# Edits to an antibody Fv against an EVE domain-containing protein

The target was an EVE domain-containing protein from Alphaproteobacteria.

Target sequence: MSSAPRAWAGASTSSKSWAQPDGSTYWDGVRNYQAANNMKKMKKGEKAFLYHSVTEKQIVGVMEVTREYYPDHTDASGRFGMVDVKPLAPVTRFVTLAQIKTESKLEDLALVRQSRLSVLPIAATHWKILCKMAGMKT

Starting Fv, numbered sequentially along each chain: VH: QVQLVQSGAEVKKPGASVKVSCKAFGYTFTSFLIHWVRQAPGQGLEWVGWIFASNGLTNYAQKFQGRVTMTRDTSISTAYMELSRLRSDDTAVYYCARPGFFGRYLDIWGQGTMVTVSS VL: DIQMTQSPSSVSASVGDRVTIACRASESISNNLNWYQQRPGKAPQLLIYAASNLQSGVPSRFSGSGSGTDFTLTINSLQPEDFATYYCQQGMSLRLTFGGGTKLEIK

This is the structural model for those sequences.
Amino acid sequence: MSSAPRAWAGASTSSKSWAQPDGSTYWDGVRNYQAANNMKKMKKGEKAFLYHSVTEKQIVGVMEVTREYYPDHTDASGRFGMVDVKPLAPVTRFVTLAQIKTESKLEDLALVRQSRLSVLPIAATHWKILCKMAGMKT
Amino acid sequence: QVQLVQSGAEVKKPGASVKVSCKAFGYTFTSFLIHWVRQAPGQGLEWVGWIFASNGLTNYAQKFQGRVTMTRDTSISTAYMELSRLRSDDTAVYYCARPGFFGRYLDIWGQGTMVTVSS
Amino acid sequence: DIQMTQSPSSVSASVGDRVTIACRASESISNNLNWYQQRPGKAPQLLIYAASNLQSGVPSRFSGSGSGTDFTLTINSLQPEDFATYYCQQGMSLRLTFGGGTKLEIK
């Protein structure tokens, strides 16, 4: 099936280094097979919301995938991989998990239903709603 | 070390324009926003706008819309703020400041540029 | 835009006093509230971020609290170097807004 580029969300608890020449960094540390399988589906050029988990619990920006799935050098087991991403834009307004939970049109969103899933796909309809909440153009 | 260095003080007449520069050191300029904040003598801090150094996208406070233009030159890691049709109440210190890419707290500030508008 | 109301506009206090400064947002900003200290003739300096986190190098006599719309900066056991102007700032929106400031003066 031919499809438009998919959209994603990724959760992180740590600062990322934006030291690569193109401003990208690797998205390491995924140790959940569902999250890893989602990450394997990411294609170069696809967009992802960055969600700051734990204390902030909010969407803070948009990233772009710059390198597709490859072995995670931080994983001693050799079972998990990573992608590279670069910052594309900060959101105009942060979107908190609490705000997302009050939006009935997002009730099926995996960020709400599977709060521990660090990488998830975002349906086009959810992406538009989240962008509107974030003060962004789709 | 990470720092922002601004151009020197300016004295202008009403109706003129001023262009203040803000040169970045010690970090990847294109990876961050630059905010501009001004402070009239004895007054509080007033947000003017931001520019994203990567792509030049800007956003301005409503008060300055139509009078302010923010630009940058990535080849010399420098941001600019130009304010036109100056009035005496534009007399202020103009600061540039940088947050982290996804942060909204301003932890790096330039030294400020005094702009005096007098007839 | 999100309006920030800061009170009081000035405080007269002595070394050793406890001072409390309030900041209120026109809508919920969760914990996205920052505090700055500005000494005369200097650029503002970040003091507290995300409502309650002290910036590196900030003395423990400073503390911040609050969430949603109401926030407080507290200075315990005021020191001579604390006589400055304090500003709150919301970071919920990239369109930043500041409180009107609180000038802390020696009595």
């Amino acid at each position: 099936m031919s499809s438009a580029p998919r959209a994603w969300a990724g959760a992180s608890t740590s600062s990322k280094s934006w030291a690569q020449p193109d401003g990208s960094t690797y998205w390491d540390g995924v140790r959940n097979y569902q999250a890893a399988n989602n990450m394997k589906k990411m294609k170069k050029g696809e967009k992802a919301f960055l969600y700051h988990s734990v204390t902030e619990k909010q969407i803070v920006g948009v990233m772009e995938v710059t390198r597709e799935y490859y072995p995670d050098h931080t994983d001693a087991s050799g079972r998990f991989g990573m992608v590279d991403v670069k910052p594309l834009a900060p959101v105009t307004r942060f979107v908190t998990l609490a705000q997302i939970k009050t939006e009935s049109k997002l009730e099926d969103l995996a960020l709400v239903r599977q709060s521990r899933l660090s990488v998830l796909p975002i349906a086009a309809t959810h992406w538009k709603i989240l962008c509107k909440m974030a003060g962004m153009k789709t | 070390q990470v720092q922002l260095v601004q151009s020197g003080a300016e004295v202008k007449k009403p109706g003129a324009s001023v262009k203040v520069s803000c040169k970045a050191f010690g970090y990847t300029f294109t990876s961050f926003l630059i905010h501009w904040v001004r402070q009239a003598p004895g007054q509080g801090l007033e947000w003017v706008g931001w520019i994203f150094a990567s792509n030049g996208l800007t956003n301005y406070a409503q008060k300055f819309q139509g009078r302010v233009t923010m630009t940058r030159d990535t080849s010399i890691s420098t941001a600019y703020m130009e304010l036109s049709r100056l009035r005496s109440d534009d007399t202020a210190v103009y600061y540039c400041a940088r947050p982290g890419f996804f942060g909204r707290y301003l932890d790096i500030w330039g030294q400020g540029t005094m702009v005096t508008v007098s007839s | 835009d999100i309006q920030m109301t800061q009170s009081p506009s000035s405080v007269s206090a002595s070394v050793g006093d406890r001072v409390t400064i309030a900041c209120r947002a026109s809508e919920s900003i969760s914990n996205n509230l920052n505090w700055y200290q500005q000494r005369p003739g200097k650029a503002p300096q970040l003091l507290i971020y995300a409502a309650s986190n002290l910036q590196s190098g900030v003395p423990s006599r400073f503390s911040g609290s609050g969430s949603g719309t109401d926030f407080t900066l507290t200075i315990n056991s005021l020191q001579p170097e604390d006589f400055a102007t304090y500003y709150c700032q919301q970071g919920m929106s990239l369109r930043l807004t500041f409180g009107g400031g609180t000038k802390l003066e020696i009595k």

All structures and binding outcomes described here were predicted by computation, and none was measured.

## Round 1: VH F101Y/VL M92V

VH Phe101 rested against target Pro87, Ala89 and Pro90, while VL Met92 shared a backbone hydrogen bond with target Phe94. The model estimated that the pair diminished binding, so the starting Fv remained the working design.

VH Tyr101 contacted target Trp18 and Pro87, and VL Val92 kept the backbone bond while packing against Phe94. Lost contact with target Ala89 may have mattered, but neither edit was isolated.

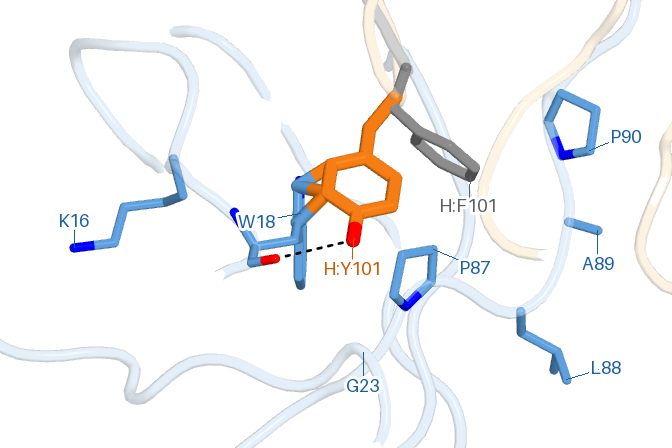
VH F101Y, with the old side chain in gray, the new one in orange, and target residues including Trp18, Pro87 and Pro90 in blue. The close-ups each come from a single predicted structure, whose polar contacts are dashed; a bond that most other predictions lack is treated as absent in the text.

## Round 2: VH F102D/VL S30D

VH Phe102, in CDR-H3, occupied a hydrophobic pocket formed by target Trp18, Leu50, Val60, Gly61, Pro87 and Pro90. VL Ser30 only grazed target Thr96. With these edits, predicted binding became far worse, and both were dropped.

The complex could not be modelled reliably. Burying a carboxylate among nonpolar residues was the likeliest cause, although the VL edit may have contributed.

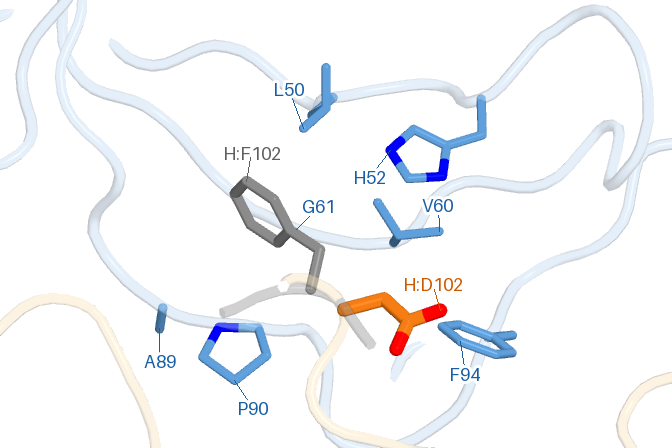
VH F102D beside target Leu50, Val60, Gly61 and Pro90.

## Round 3: VH G103R

VH Gly103 had no stable contact with the target. Adding G103R was expected to make binding tighter, and it entered the working design.

The arginine lay against target His52, hydrogen-bonded to it and formed a salt bridge with Glu56. Elsewhere, VH Leu33, Phe52 and Phe102 gained contact with target Pro90, Leu88 and Met63, respectively. The side chain probably helped by engaging a polar patch that glycine could not reach.

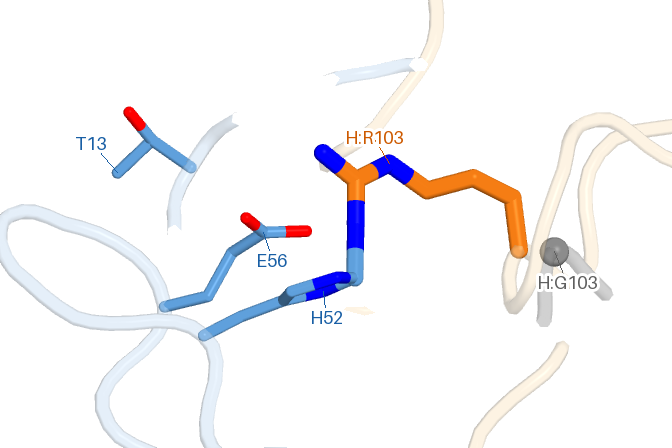
VH G103R with target Thr13, His52 and Glu56.

## Round 4: VH R104Y

VH Arg104 hydrogen-bonded to the backbone of target Val91 and leaned on Phe94. Following R104Y, the target was predicted to be bound less well than by the working design, which kept its arginine.

Tyrosine preserved both interactions, but neighbouring VH Arg103 lost its hydrogen bond to target His52. The cost may therefore have come indirectly, from a small adjustment of the loop.

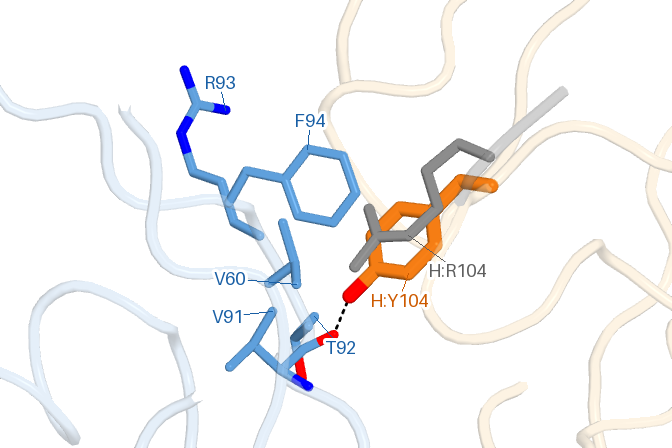
VH R104Y near target Val91 and Phe94.

## Round 5: VH F102N/VL N32H

VH Phe102 filled the hydrophobic pocket, while VL Asn32 hydrogen-bonded to target Gln58 and touched Phe94. The variant was computed to bind far more loosely than the working design and was discarded.

VL His32 retained its predecessor's contacts, but VH Asn102 touched only target His52. The pose shifted, and VH Phe52 lost contact with target Leu88. A small polar amide probably could not anchor the loop as the phenyl ring had.

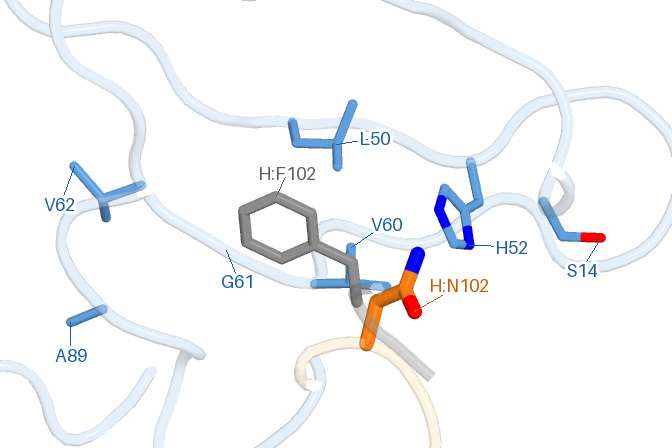
VH F102N with target Leu50, His52 and Val60.

## Round 6: VH F101Y/VL R95P

VH Phe101 now lay against target Lys16 and Pro87, and VL Arg95 made no lasting contact. The double mutant showed enhanced predicted binding and became the working design.

VH Tyr101 only brushed the target, and VL Pro95 made no stable contact. However, VH Thr30 and Asn55 gained hydrogen bonds to the target backbone at Pro21 and Leu88, and VL Ser93 met target Arg93. Since F101Y had been part of an unfavorable pair in round 1, shaping of CDR-L3 by proline was a plausible but unproven explanation.

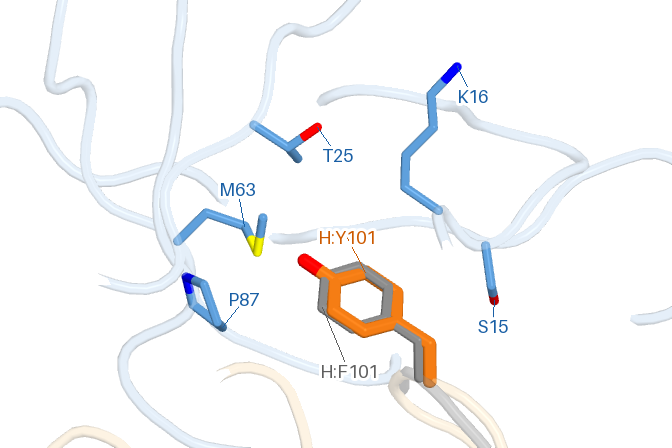
VH F101Y near target Ser15, Lys16, Met63 and Pro87.

## Round 7: VH R104N/VL L94A

VH Arg104 engaged target Val91 and Phe94, and VL Leu94 held target Thr92 through packing and a backbone hydrogen bond. The model estimated that the edits left binding about the same, and they were not kept.

VH Asn104 lost the bond to target Val91 but still touched Phe94, while VL Ala94 kept only the backbone bond. Neither original side chain appeared essential.

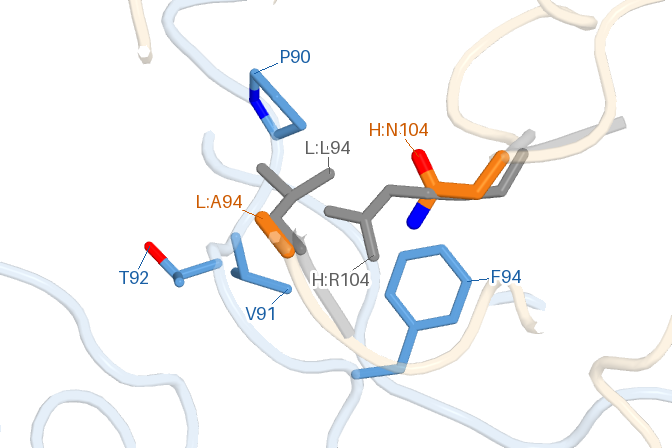
VH R104N/VL L94A with target Val91, Thr92 and Phe94.

## Round 8: VH T28N/R104A

VH Thr28 skimmed target Ala19 and Gln20, and VH Arg104 again contacted target Val91 and Phe94. For this pair, predicted binding stayed roughly where it was, leaving the working design unchanged.

VH Asn28 remained peripheral. Even alanine at VH 104 reached target Phe94, again suggesting that the lost Val91 hydrogen bond contributed little.

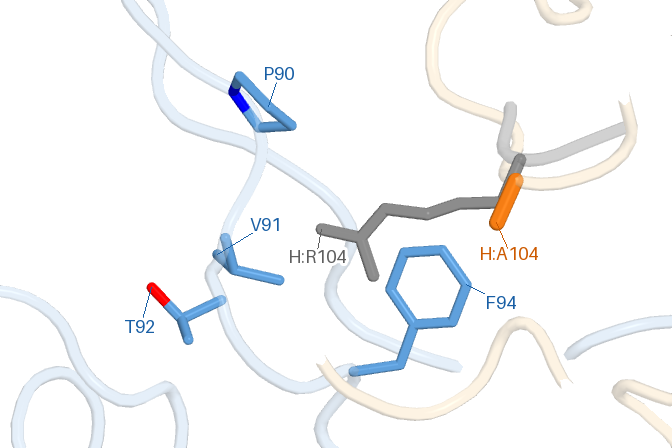
VH R104A beside target Val91 and Phe94.

## Round 9: VH L33D/Y101R

VH Leu33 sat against target Pro90, while VH Tyr101 made glancing contacts, including target Lys16 and Pro87. Adding these edits was expected to make little difference to binding, and neither was adopted.

VH Asp33 scarcely reached target Pro90, and VH Arg101 settled against target Trp18. New packing of VH Phe52 against target Ala89 and Pro90 may have compensated for the missing leucine.

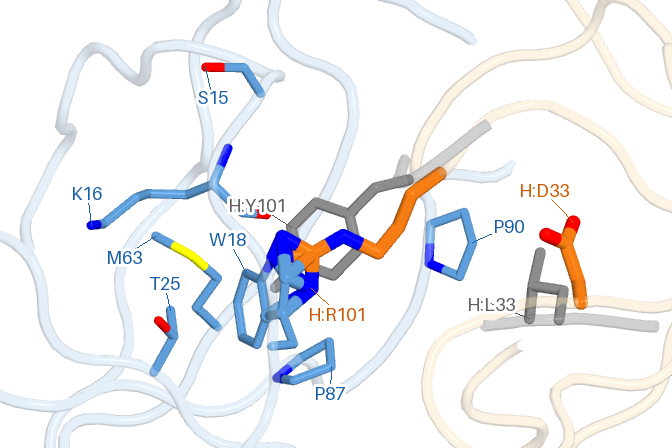
VH L33D/Y101R with target Trp18, Pro87 and Pro90.

## Round 10: VH F102Y/VL S30R

VH Phe102 nestled among target Leu50, Val60, Gly61, Met63, Pro87 and Pro90, and VL Ser30 lightly touched target Thr96. After these edits, the target was predicted to be bound less well, so the working design stood.

VH Tyr102 kept the pocket contacts and added hydrogen bonds to the target backbone at Val62 and Leu88. VL Arg30 hydrogen-bonded to target Gln58 and the Glu56 backbone. These gains did not explain the decline. Burying a hydroxyl may have cost more than its bonds returned, though the VL edit could also have been responsible.

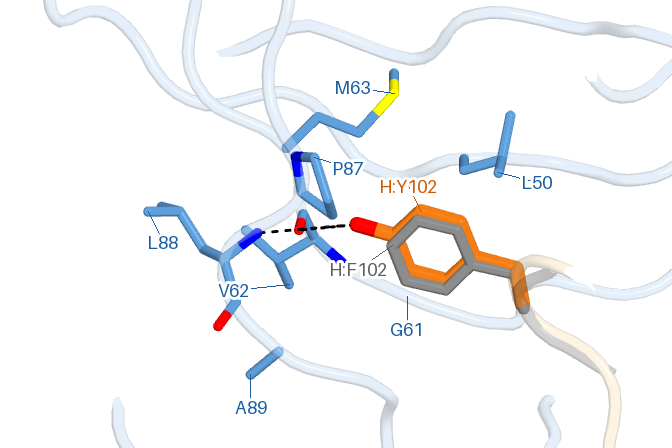
VH F102Y among target Leu50, Val62, Met63 and Leu88.

## Round 11: VH Y101L/R104H

VH Tyr101 loosely bordered target Met63 and Pro87, and VH Arg104 spanned target Val91 and Phe94. The variant was computed to be on par with the working design and was not carried forward.

VH Leu101 packed against target Trp18 and Pro87, and VH His104 against target Pro90 and Phe94. Both positions seemed to accept varied chemistry.

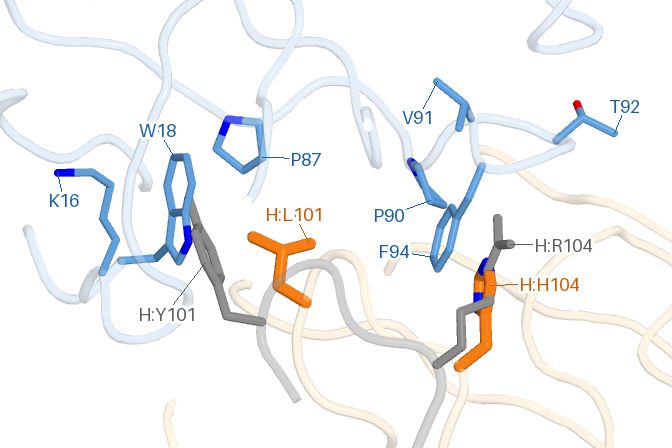
VH Y101L/R104H with target Trp18, Pro87, Pro90 and Phe94.

## Round 12: VH P99A/VL N32E

VH Pro99 had no persistent target contact, whereas VL Asn32 hydrogen-bonded to target Gln58 and abutted Phe94. In this mutant, modelled binding was enhanced, and both edits joined the working design.

VL Glu32 kept the same partners, and VH Ala99 gained none. VH Ser31 picked up packing and a backbone hydrogen bond at target Trp18, while VH Thr30 and Leu33 lost contacts. Glutamate may have accepted a stronger hydrogen bond from target Gln58, or alanine may have relaxed CDR-H3; the effects were not separated.

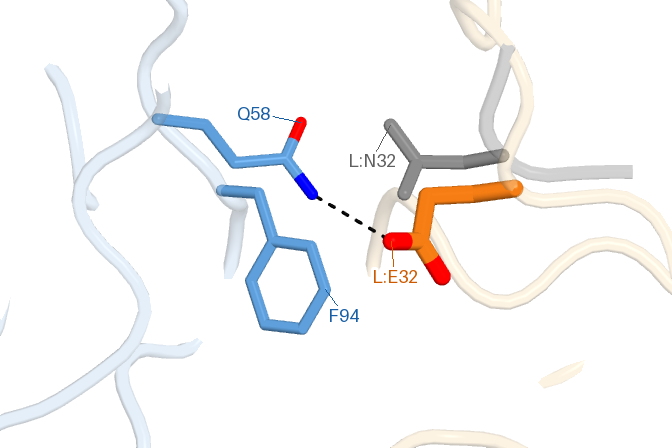
VL N32E with target Gln58 and Phe94.

## Round 13: VH F52G/R103H

VH Phe52 covered target Pro87 through Pro90. VH Arg103 hydrogen-bonded to target Ser15 and His52 and paired with Glu56. The model estimated no clear change in binding, and the edits were set aside.

VH Gly52 lost its hold on the target, but VH Leu33 and Tyr101 moved in on target Pro90 and Leu88, possibly compensating. VH His103 hydrogen-bonded to the backbone of target Ser14, suggesting that another polar contact could replace the salt bridge.

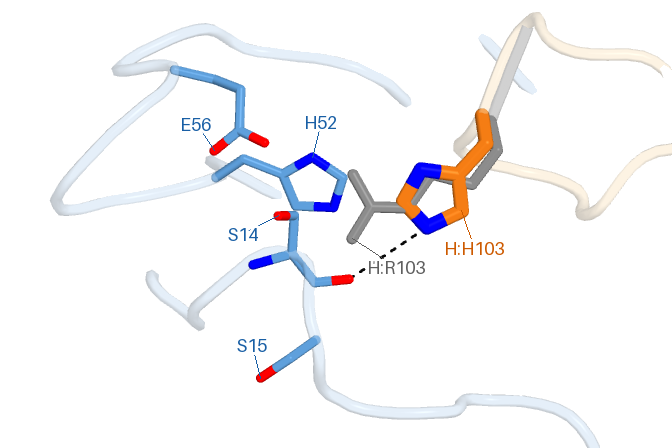
VH R103H with target Ser14, Ser15, His52 and Glu56.

## Round 14: VH F52L/R104F

VH Phe52 lay along target Pro87 through Pro90, and VH Arg104 met target Val91 and Phe94. With both replaced, predicted binding remained about level, and the working design was retained.

VH Leu52 touched only target Ala89, while VH Phe104 contacted target Pro90 and Phe94. Packing seemed to have been redistributed. Tolerance of phenylalanine also argued against ring size alone explaining round 4.

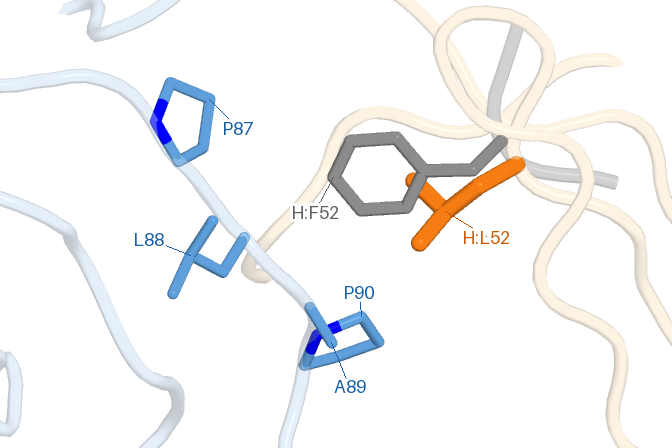
VH F52L beside target Pro87, Leu88, Ala89 and Pro90.

## Round 15: VH N55R

VH Asn55 hydrogen-bonded to the backbone of target Leu88. Adding N55R was expected to leave binding essentially no different, and it was not kept.

Arginine preserved that bond and also packed against Leu88. The cost of ordering a long, flexible side chain may have offset the added contact.

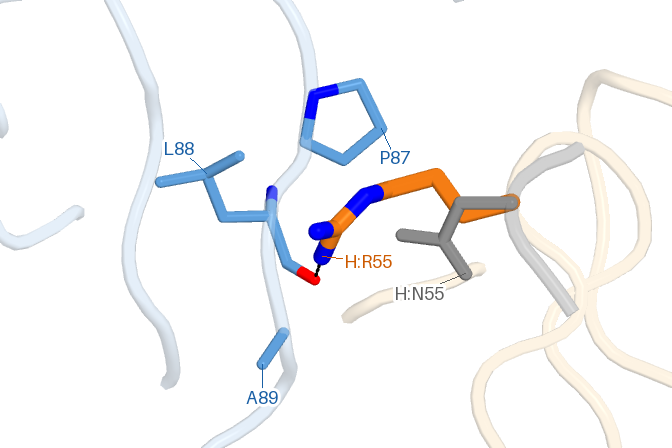
VH N55R near target Pro87, Leu88 and Ala89.

## Final design and target preferences

The best design came from round 12 and carried VH P99A/F101Y/G103R and VL N32E/R95P. It was predicted to bind far better than the starting Fv, with a confidently modelled interface.

Final sequence: VH: QVQLVQSGAEVKKPGASVKVSCKAFGYTFTSFLIHWVRQAPGQGLEWVGWIFASNGLTNYAQKFQGRVTMTRDTSISTAYMELSRLRSDDTAVYYCARAGYFRRYLDIWGQGTMVTVSS VL: DIQMTQSPSSVSASVGDRVTIACRASESISNELNWYQQRPGKAPQLLIYAASNLQSGVPSRFSGSGSGTDFTLTINSLQPEDFATYYCQQGMSLPLTFGGGTKLEIK

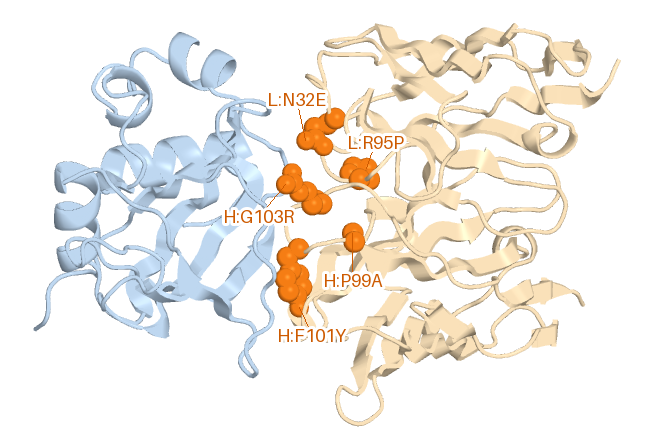
The final complex, with the target in pale blue, the binder in pale orange, and side chains that differ from the start as orange spheres.

Above all, the predictions favored phenylalanine at VH 102, in the pocket around target Leu50, Val60, Met63 and Pro87. Beside it, they preferred a polar side chain at VH 103 to glycine, with arginine reaching target His52 and Glu56. VL 92 and 94 supplied backbone hydrogen bonds to target Phe94 and Thr92. A hydrogen-bonding glutamate at VL 32, proline at VL 95 and alanine at VH 99 were favored, each only as part of a pair.

VH 52, 55, 101 and 104 tolerated varied side chains, mostly in paired edits. The predictions argued against tyrosine at VH 104 and against charged or polar groups at VH 102, where every replacement, each accompanied by a VL edit, fared worse even when it added hydrogen bonds.